Mutating a nanobody against a salmonid S100 protein

The target was protein S100 from Salmoninae (the sequence may cover just one domain), a member of a well-known family of EF-hand proteins. The site spanned several helices and the loops beside them, with a largely hydrophobic surface, a glycine-rich loop and a scattering of polar and charged residues.

Target sequence: MAQPTPLEASLGALIMTFHKHAGSGDAKTLNKKELTNLIKAELPNIAGKGGPKVDDLMTMLDQDADGSVDFKEYITLIGSLAYACNCALVKSM

The binder was a 122-residue nanobody (VHH), which began as: QVQLVESGGGSVQPGGSLRLSCVVSGYSIIFVRNGWFRQVPGKGLEWVSGIWIANGITYYADSVKGRFTISQDNAKNTVYLQMNSLKPEDTAMYYCAALAFSTDDLGLASYWGKGTQVTVSS

Predicted structure:
């Protein structure tokens, strides 16, 4: 079996991280508490720096009709963070 | 430091329109998401609308869908909330908020404006 490339492994990790924190039921969405826990557990070096508590951050991510975050919104957040990190990297060059 | 300054609030009759503006500024800051929230005295904060800065995708609370439109003008660092068909129930203090990444300390944080009052009454 061929080994996944680093990028393929990274995509897998993103997907698995979402489902690790998605709660009971159909595991298709993260509620605010689950998303907060995901950010704190998986992105601790980014969360909470330079600003308000993480709970306040999650208020900003509200929400489609039922107050939860689907996979598309989760990936949008991750992509926005990656973009921001890249902007910071380019500035330091 | 990050500053969010709202304007455009005021008094209007039912059925009228207002356009709120939020001028966003900050050194060493990348904006991720902006949004509008509102608060009626004695009640909790209610989310109204949001926009992802990178791709322009917008979201609305059910109570304002079809009446309110959030938009952005990146050249002016400004986020707008166009409020049409206003109802007395829309009376509230409206706050602009941002989720932003600080490039100085590599952290994600939220920021809030001081609010602008919207009053809908006869």
């Amino acid at each position: 079996m061929a080994q996944p490339t680093p990028l393929e492994a990274s995509l897998g990790a993103l997907i698995m991280t979402f489902h690790k924190h998605a709660g009971s039921g159909d595991a298709k969405t993260l509620n605010k508490k689950e998303l907060t826990n995901l950010i704190k557990a998986e992105l601790p070096n980014i969360a909470g720096k330079g600003g308000p508590k993480v709970d306040d951050l999650m208020t900003m991510l509200d929400q489609d009709a039922d107050g939860s975050v689907d996979f598309k919104e989760y990936i949008t957040l991750i992509g926005s963070l990656a973009y921001a990190c890249n902007c910071a990297l380019v500035k330091s060059m | 430091q990050v500053q969010l300054v709202e304007s455009g609030g005021g008094s209007v009759q039912p059925g009228g329109s207002l356009r709120l503006s939020c001028v966003v500024s900050g050194y060493s800051i990348i904006f991720v998401r902006n949004g509008w929230f509102r608060q009626v005295p004695g009640k909790g904060l209610e989310w109204v609308s949001g926009i992802w800065i990178a791709n322009g995708i917008t979201y609305y609370a059910d109570s304002v869908k079809g009446r309110f439109t959030i938009s952005q003008d990146n050249a002016k660092n400004t986020v707008y909330l166009q409020m049409n068909s206003l109802k007395p129930e829309d009376t509230a203090m409206y706050y602009c908020a941002a989720l932003a990444f600080s490039t100085d300390d590599l952290g994600l944080a939220s920021y809030w404006g001081k609010g602008t009052q919207v009053t809908v009454s006869s």

Residues are numbered sequentially along each chain, without an antibody numbering scheme. All structures and binding effects here were computed, and none was measured. Each design was made from the best one so far, called the working design, and compared with it. The starting nanobody could not be placed on the target with confidence.

1. G107->F, in CDR3, was predicted to be damaging. The mutation put a large aromatic ring where the loop had a flexible glycine. Neither version had a reliable binding pose, so no contact explained the result, and the starting sequence remained the working design.

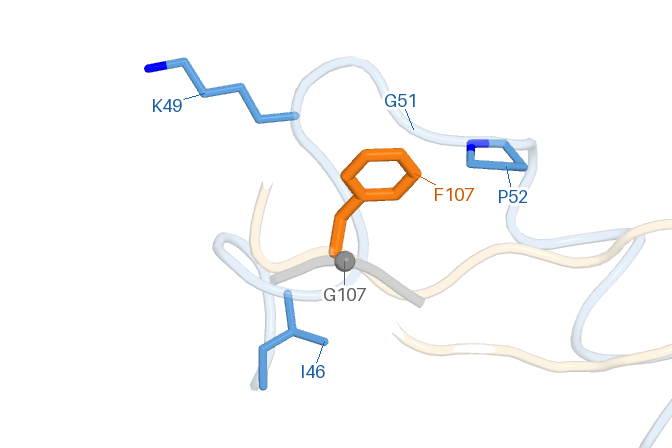
G107->F near target I46, K49, G51 and P52, with the old side chain in gray, the new one in orange and target residues in blue. Dashes in these pictures mark polar contacts in a single prediction; the text follows the consensus of the predictions, so the two can differ.

2. In CDR1, R33->A was predicted to be damaging and was dropped. Alanine removed the positive charge, reach and side-chain hydrogen-bond donors of arginine. With the nanobody's position uncertain before and after, there was no telling which of these mattered.

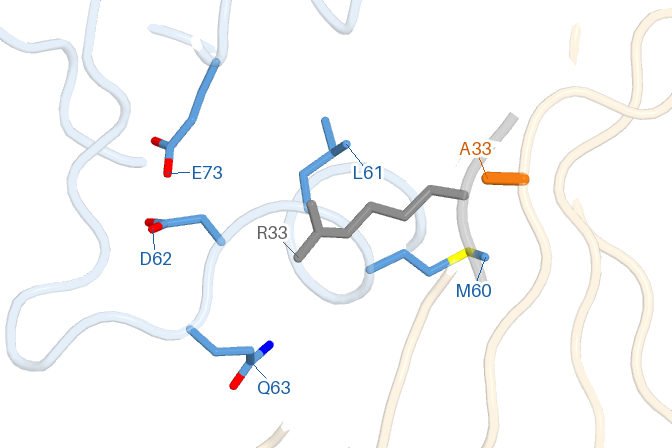
R33->A beside target M60, L61, D62, Q63 and E73.

3. R33->M in CDR1 came with D105->Q and A109->V in CDR3, and the prediction for the set was damaging. Two charged residues became neutral and a small hydrophobic one grew, still without a dependable pose. The effect could not be assigned to one mutation, and none was kept.

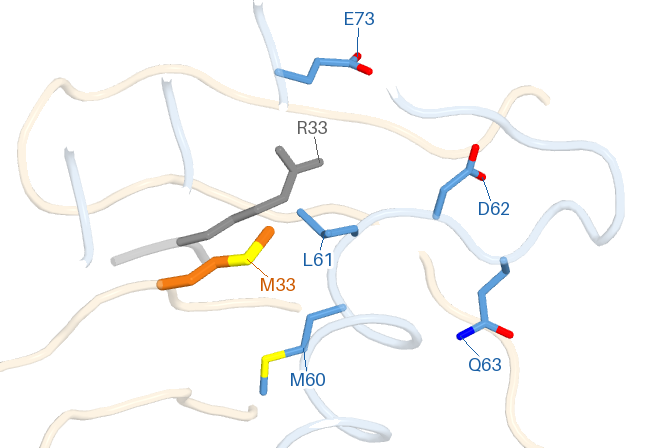
R33->M with target M60 through Q63 and E73.

4. The neighboring CDR3 mutations G107->W and L108->F were predicted to be damaging together and were discarded. Aromatic rings offer plenty of surface to bury against a hydrophobic site, but these two left the binding mode unresolved, with no contacts to interpret.

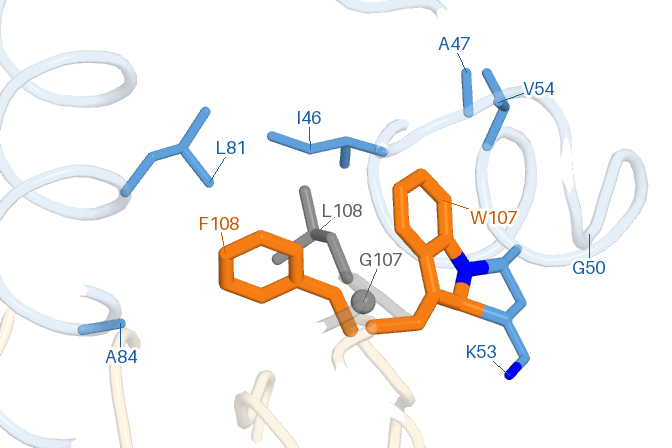
G107->W and L108->F among target residues including I46, A47, G50, L81 and A84.

5. G35->K in CDR1, paired with G107->H in CDR3, was predicted to be advantageous. The nanobody now took up a credible pose. Its K35 hydrogen-bonded to the backbone of target T59 and M60 and lay against M60, while its H107 rested on target G48 in the glycine-rich loop. Lysine suits such a spot, since its amine can donate to backbone carbonyls while its carbon chain covers a methionine. Neither mutation was tried alone, so the credit belonged to the pair, and both entered the working design.

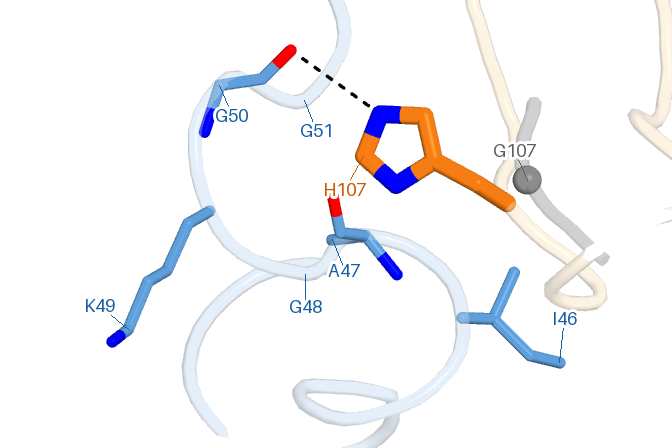
G107->H alongside the target stretch from I46 to G51.

6. The CDR1 mutation V32->A was predicted to be severely damaging. Valine had sat against target S80, and with alanine the nanobody no longer had a trustworthy pose. The two lost methyl groups may have filled space against that helix or supported the shape of CDR1. V32 stayed.

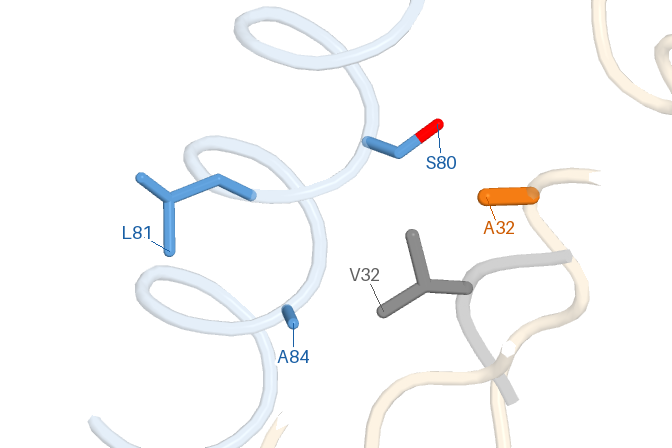
V32->A facing target S80, L81 and A84.

7. For K35->R in CDR1, the predicted effect was strongly damaging. Lysine had bonded to the backbone of target T59 and M60 and covered M60, whereas arginine left the whole placement uncertain. Both are positive, so charge alone was evidently not enough. The broad, flat guanidinium group probably fitted poorly where a compact amine had sat, and K35 was retained.

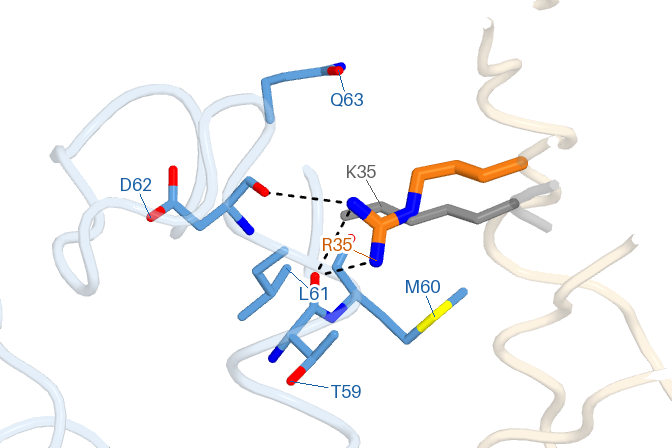
K35->R next to target T59, M60, L61, D62 and Q63.

8. N34->D in CDR1 and S110->G in CDR3 were jointly predicted to be damaging. Binder N34 had only grazed target M60, while binder S110 had both touched and hydrogen-bonded to target D56. The mutant had no reliable pose and was set aside. Losing the serine hydroxyl was a plausible cause, though the new negative charge at position 34 could also have contributed.

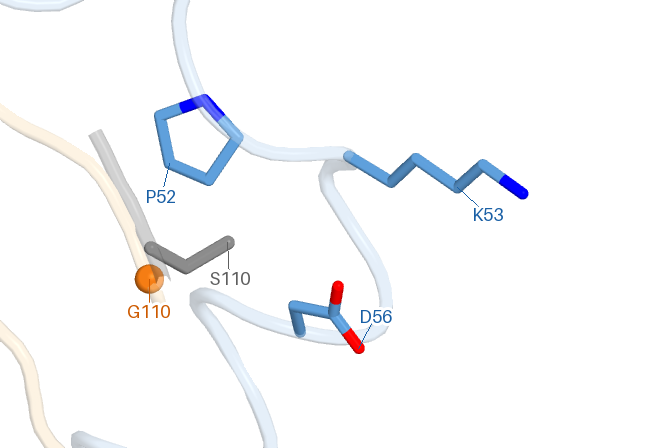
S110->G near target P52, K53 and D56.

9. R33->M, this time alone, was predicted to be damaging. The CDR1 arginine had lain along target M60 and hydrogen-bonded to its backbone and to target Q63. With methionine, the complex could not be modelled confidently. Methionine keeps a long flexible chain but has no side-chain donor, which suggested that the polar tip mattered, in line with the alanine result in design 2. R33 stayed.

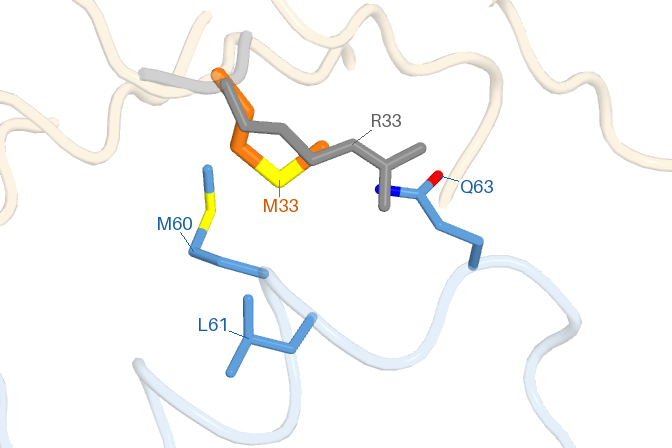
R33->M beside target M60, L61 and Q63.

10. V32->I in CDR1 was predicted to be advantageous and was carried forward. Where valine had pressed on target S80, isoleucine lightly brushed target S80, L81 and A84. Such faint contacts did not fully explain the gain. One reading was that isoleucine preserved valine's branching at the beta carbon while reaching a little farther toward hydrophobic neighbors.

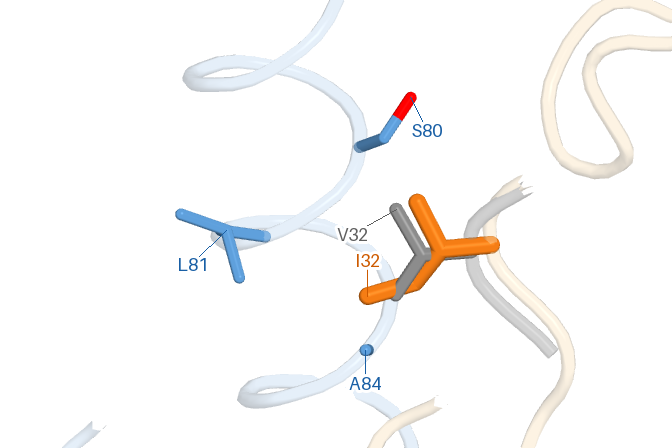
V32->I with target S80, L81 and A84.

11. In CDR2, A54->I was predicted to be advantageous, and it joined the working design. Alanine had rested against target Y83, while isoleucine made glancing contacts with target T76, G79, S80 and Y83. A glycine leaves a shallow hollow on a helix, so the larger side chain may have covered the area around G79 better, although the contacts were too light to establish that.

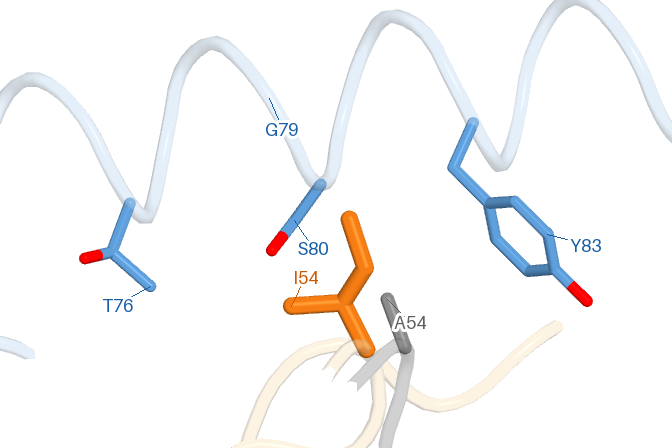
A54->I facing target T76, G79, S80 and Y83.

12. K35->R was tried on the updated working design, with a severely damaging predicted effect. Here lysine had hydrogen-bonded to the backbone of target T59 and D62 while leaning on M60. Arginine again cost the nanobody its defined pose and was rejected. The same result in two backgrounds strengthened the inference that this position depended on lysine's shape.

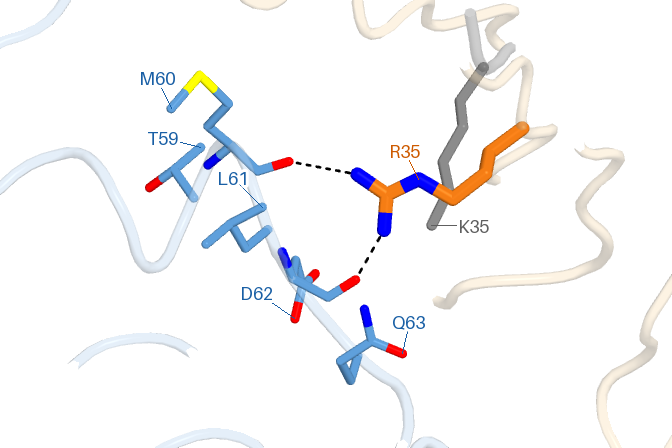
K35->R alongside the target stretch from T59 to Q63.

13. The combination of I53->V in CDR2 and S110->I in CDR3 was predicted to be highly damaging. Binder I53 had made no consistent target contact, whereas S110 had nestled against target D56 and hydrogen-bonded to it. No dependable pose survived, and neither mutation was kept. Isoleucine would put a bulky nonpolar group beside that carboxylate, a likely penalty, but an indirect effect of V53 on CDR2 could not be excluded.

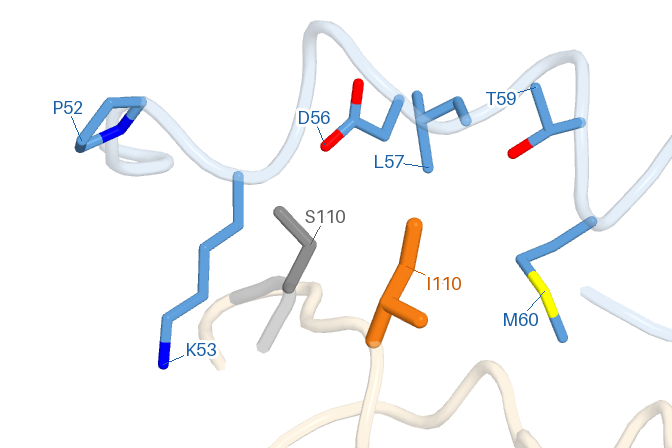
S110->I among target P52, K53, D56, L57, T59 and M60.

14. I32->L in CDR1 was predicted to be strongly damaging. Both isomers sat against target S80, and the differences appeared elsewhere. Binder R33 lost its packing on target M60, and binder L99 came away from target P52 and L61. New contacts from binder I30 to target Y83 and from binder W47 to target D64 did not compensate. Taken with the alanine, valine and isoleucine results, this suggested that beta branching at position 32 helped seat the wider interface. I32 remained.

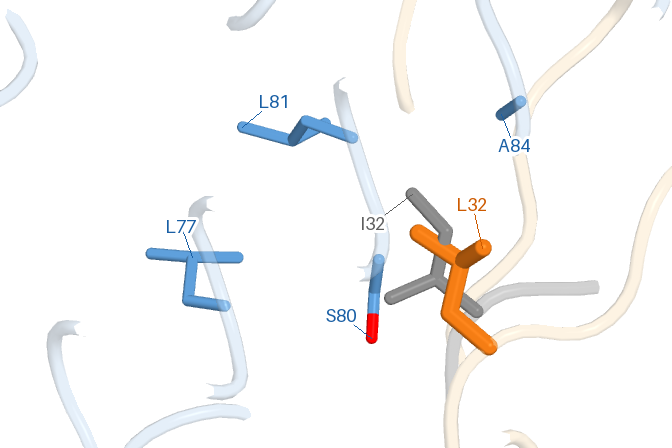
I32->L near target L77, S80, L81 and A84.

15. A98->W, at the base of CDR3, was predicted to be damaging and was not adopted. Despite its size, tryptophan only skimmed target M60, as alanine had. Binder I30 gained contact with target Y83, but binder R33, L99 and L108 lost their packing on target M60, P52 and A47, respectively. The ring seemed to disturb its neighbors without finding a pocket of its own.

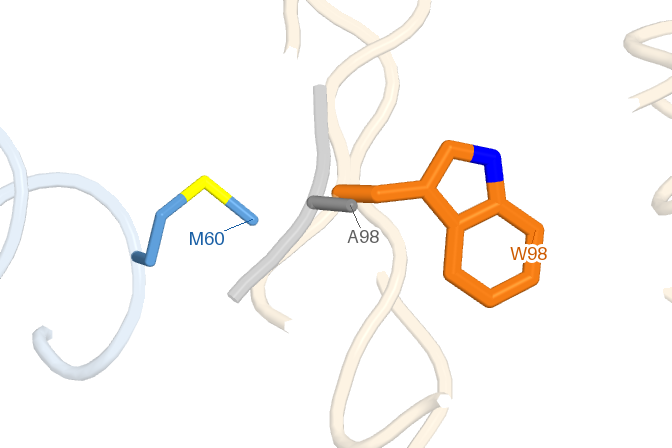
A98->W next to target M60.

16. I30->V and R33->K in CDR1, together with A109->G in CDR3, were predicted to be advantageous. V30 kept isoleucine's contacts with target A84 and C87 and added Y83. K33 reproduced arginine's role, lying on target M60 and hydrogen-bonding to its backbone and to Q63. G109, like alanine, was only in marginal contact with target P52, but the adjacent binder S110 gained a hydrogen bond to the backbone of target K53. Three smaller residues may have let the loops settle closer, though their separate contributions were unknown. All three entered the working design.

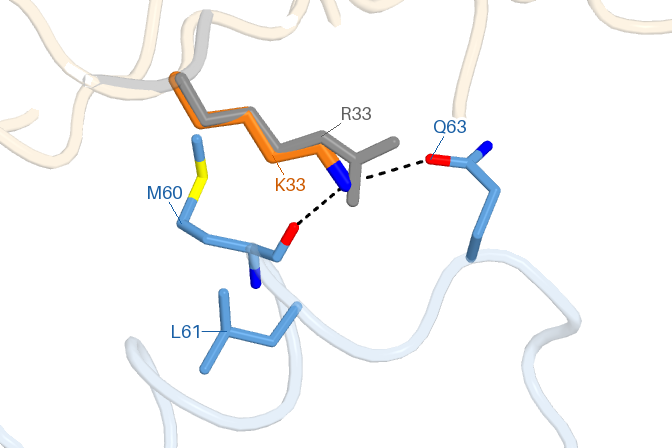
R33->K with target M60, L61 and Q63.

17. For Y59->F in CDR2 with A98->P in CDR3, the prediction was severely damaging. F59 still lay against target Q63, and P98 grazed target M60 just as alanine had. Elsewhere, binder A97 lost target M60, binder L99 lost target L61, and binder S110 lost its bond to the target K53 backbone. Proline restricts the backbone and lacks an amide hydrogen, so it may have distorted CDR3, but its effect was not separated from the loss of the tyrosine hydroxyl. Both mutations were dropped.

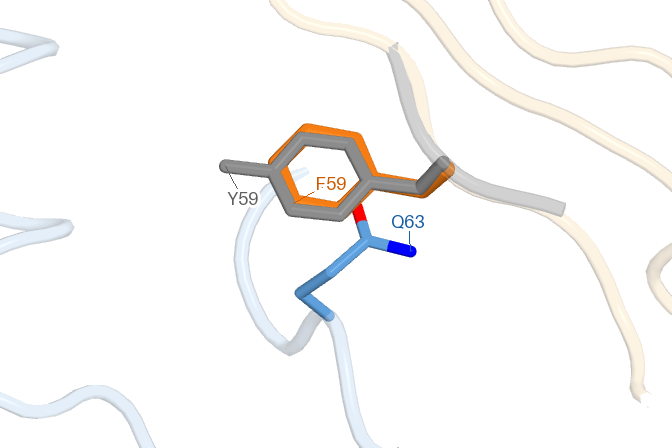
Y59->F beside target Q63.

18. Y59->R in CDR2 and T103->V in CDR3 were predicted to be damaging as a pair. Each new residue kept its predecessor's partner, R59 against target Q63 and V103 against target A88, so the local contacts did not explain the outcome. The hydrogen bond from binder S110 to the target K53 backbone disappeared, perhaps reflecting a small shift in the pose. The working design was unchanged.

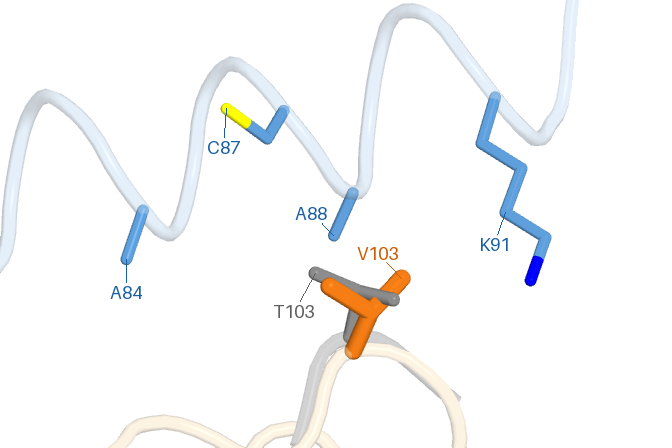
T103->V near target A84, C87, A88 and K91.

19. I54->L in CDR2, with H107->Y and G109->T in CDR3, was predicted to be damaging. Binder residue 54 moved from target Y83 to G79. H107 had fitted against target I46, G50 and G51 and hydrogen-bonded to the K49 backbone, whereas Y107 kept only I46. T109 lost glycine's faint touch on target P52. Binder K33 and K35 gained bonds to the backbone of target L61 and D62, respectively, and binder W47 reached target Q63. However, binder K33, W52 and L99 lost their respective packing on target M60, L61 and P52. A poorer fit of tyrosine to the glycine-rich loop would agree with designs 1 and 4, but any of the three mutations could have contributed, and none was kept.

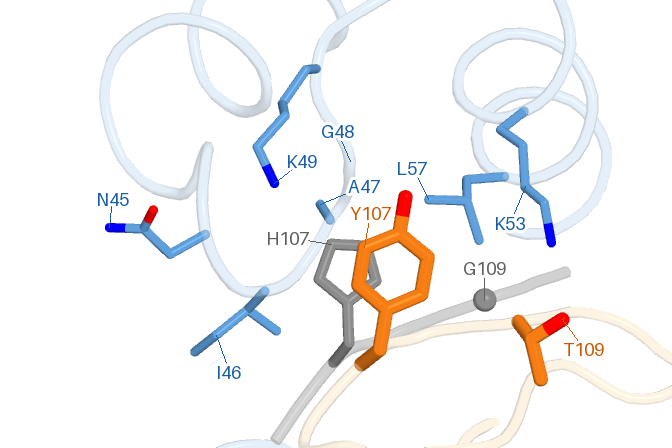
H107->Y and G109->T with target N45 through K49, K53 and L57.

The best design overall was design 16, carrying I30->V, V32->I, R33->K, G35->K, A54->I, G107->H and A109->G. Together these were predicted to be strongly advantageous over the start, although confidence in the modelled interface was only moderate.

Final sequence: QVQLVESGGGSVQPGGSLRLSCVVSGYSIVFIKNKWFRQVPGKGLEWVSGIWIINGITYYADSVKGRFTISQDNAKNTVYLQMNSLKPEDTAMYYCAALAFSTDDLHLGSYWGKGTQVTVSS

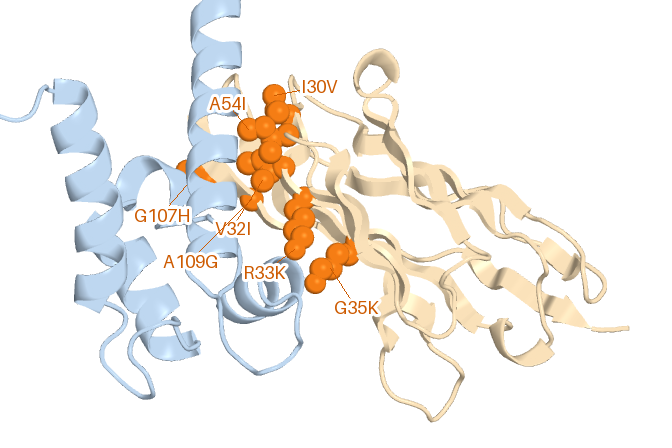
The whole final complex, with the target in pale blue, the binder in pale orange and the side chains that differ from the start as orange spheres.

The predictions favored a binder that covered the target's hydrophobic helices and placed hydrogen bonds around them. In the final model, binder L99 lay on target P52, L57, M60 and L61, binder F101 on target L81, A84 and C85, and binder W52 on target L61, T76 and L77, though none of these three was mutated. Binder L108 covered target A47, P52 and L81 and made a backbone-to-backbone hydrogen bond with I46. Along the target helix from S80 to C87, the preferred binder residues were the beta-branched V30, I32 and I54, with the clearest evidence at position 32.

For polar contacts, the predictions favored lysine at binder position 35 and a long, positive hydrogen-bond donor (lysine or arginine) at 33, both resting on target M60 and bonding to backbone at or beside it. They also supported histidine at 107 against the glycine-rich loop and serine at 110 by target D56, though that evidence came mostly from combined mutations. The choices to avoid were arginine at 35, alanine or leucine at 32, alanine or methionine at 33, and tryptophan at 98. Less certainly, the predictions also disfavored proline at 98, larger aromatics at 107 and replacement of binder Y59.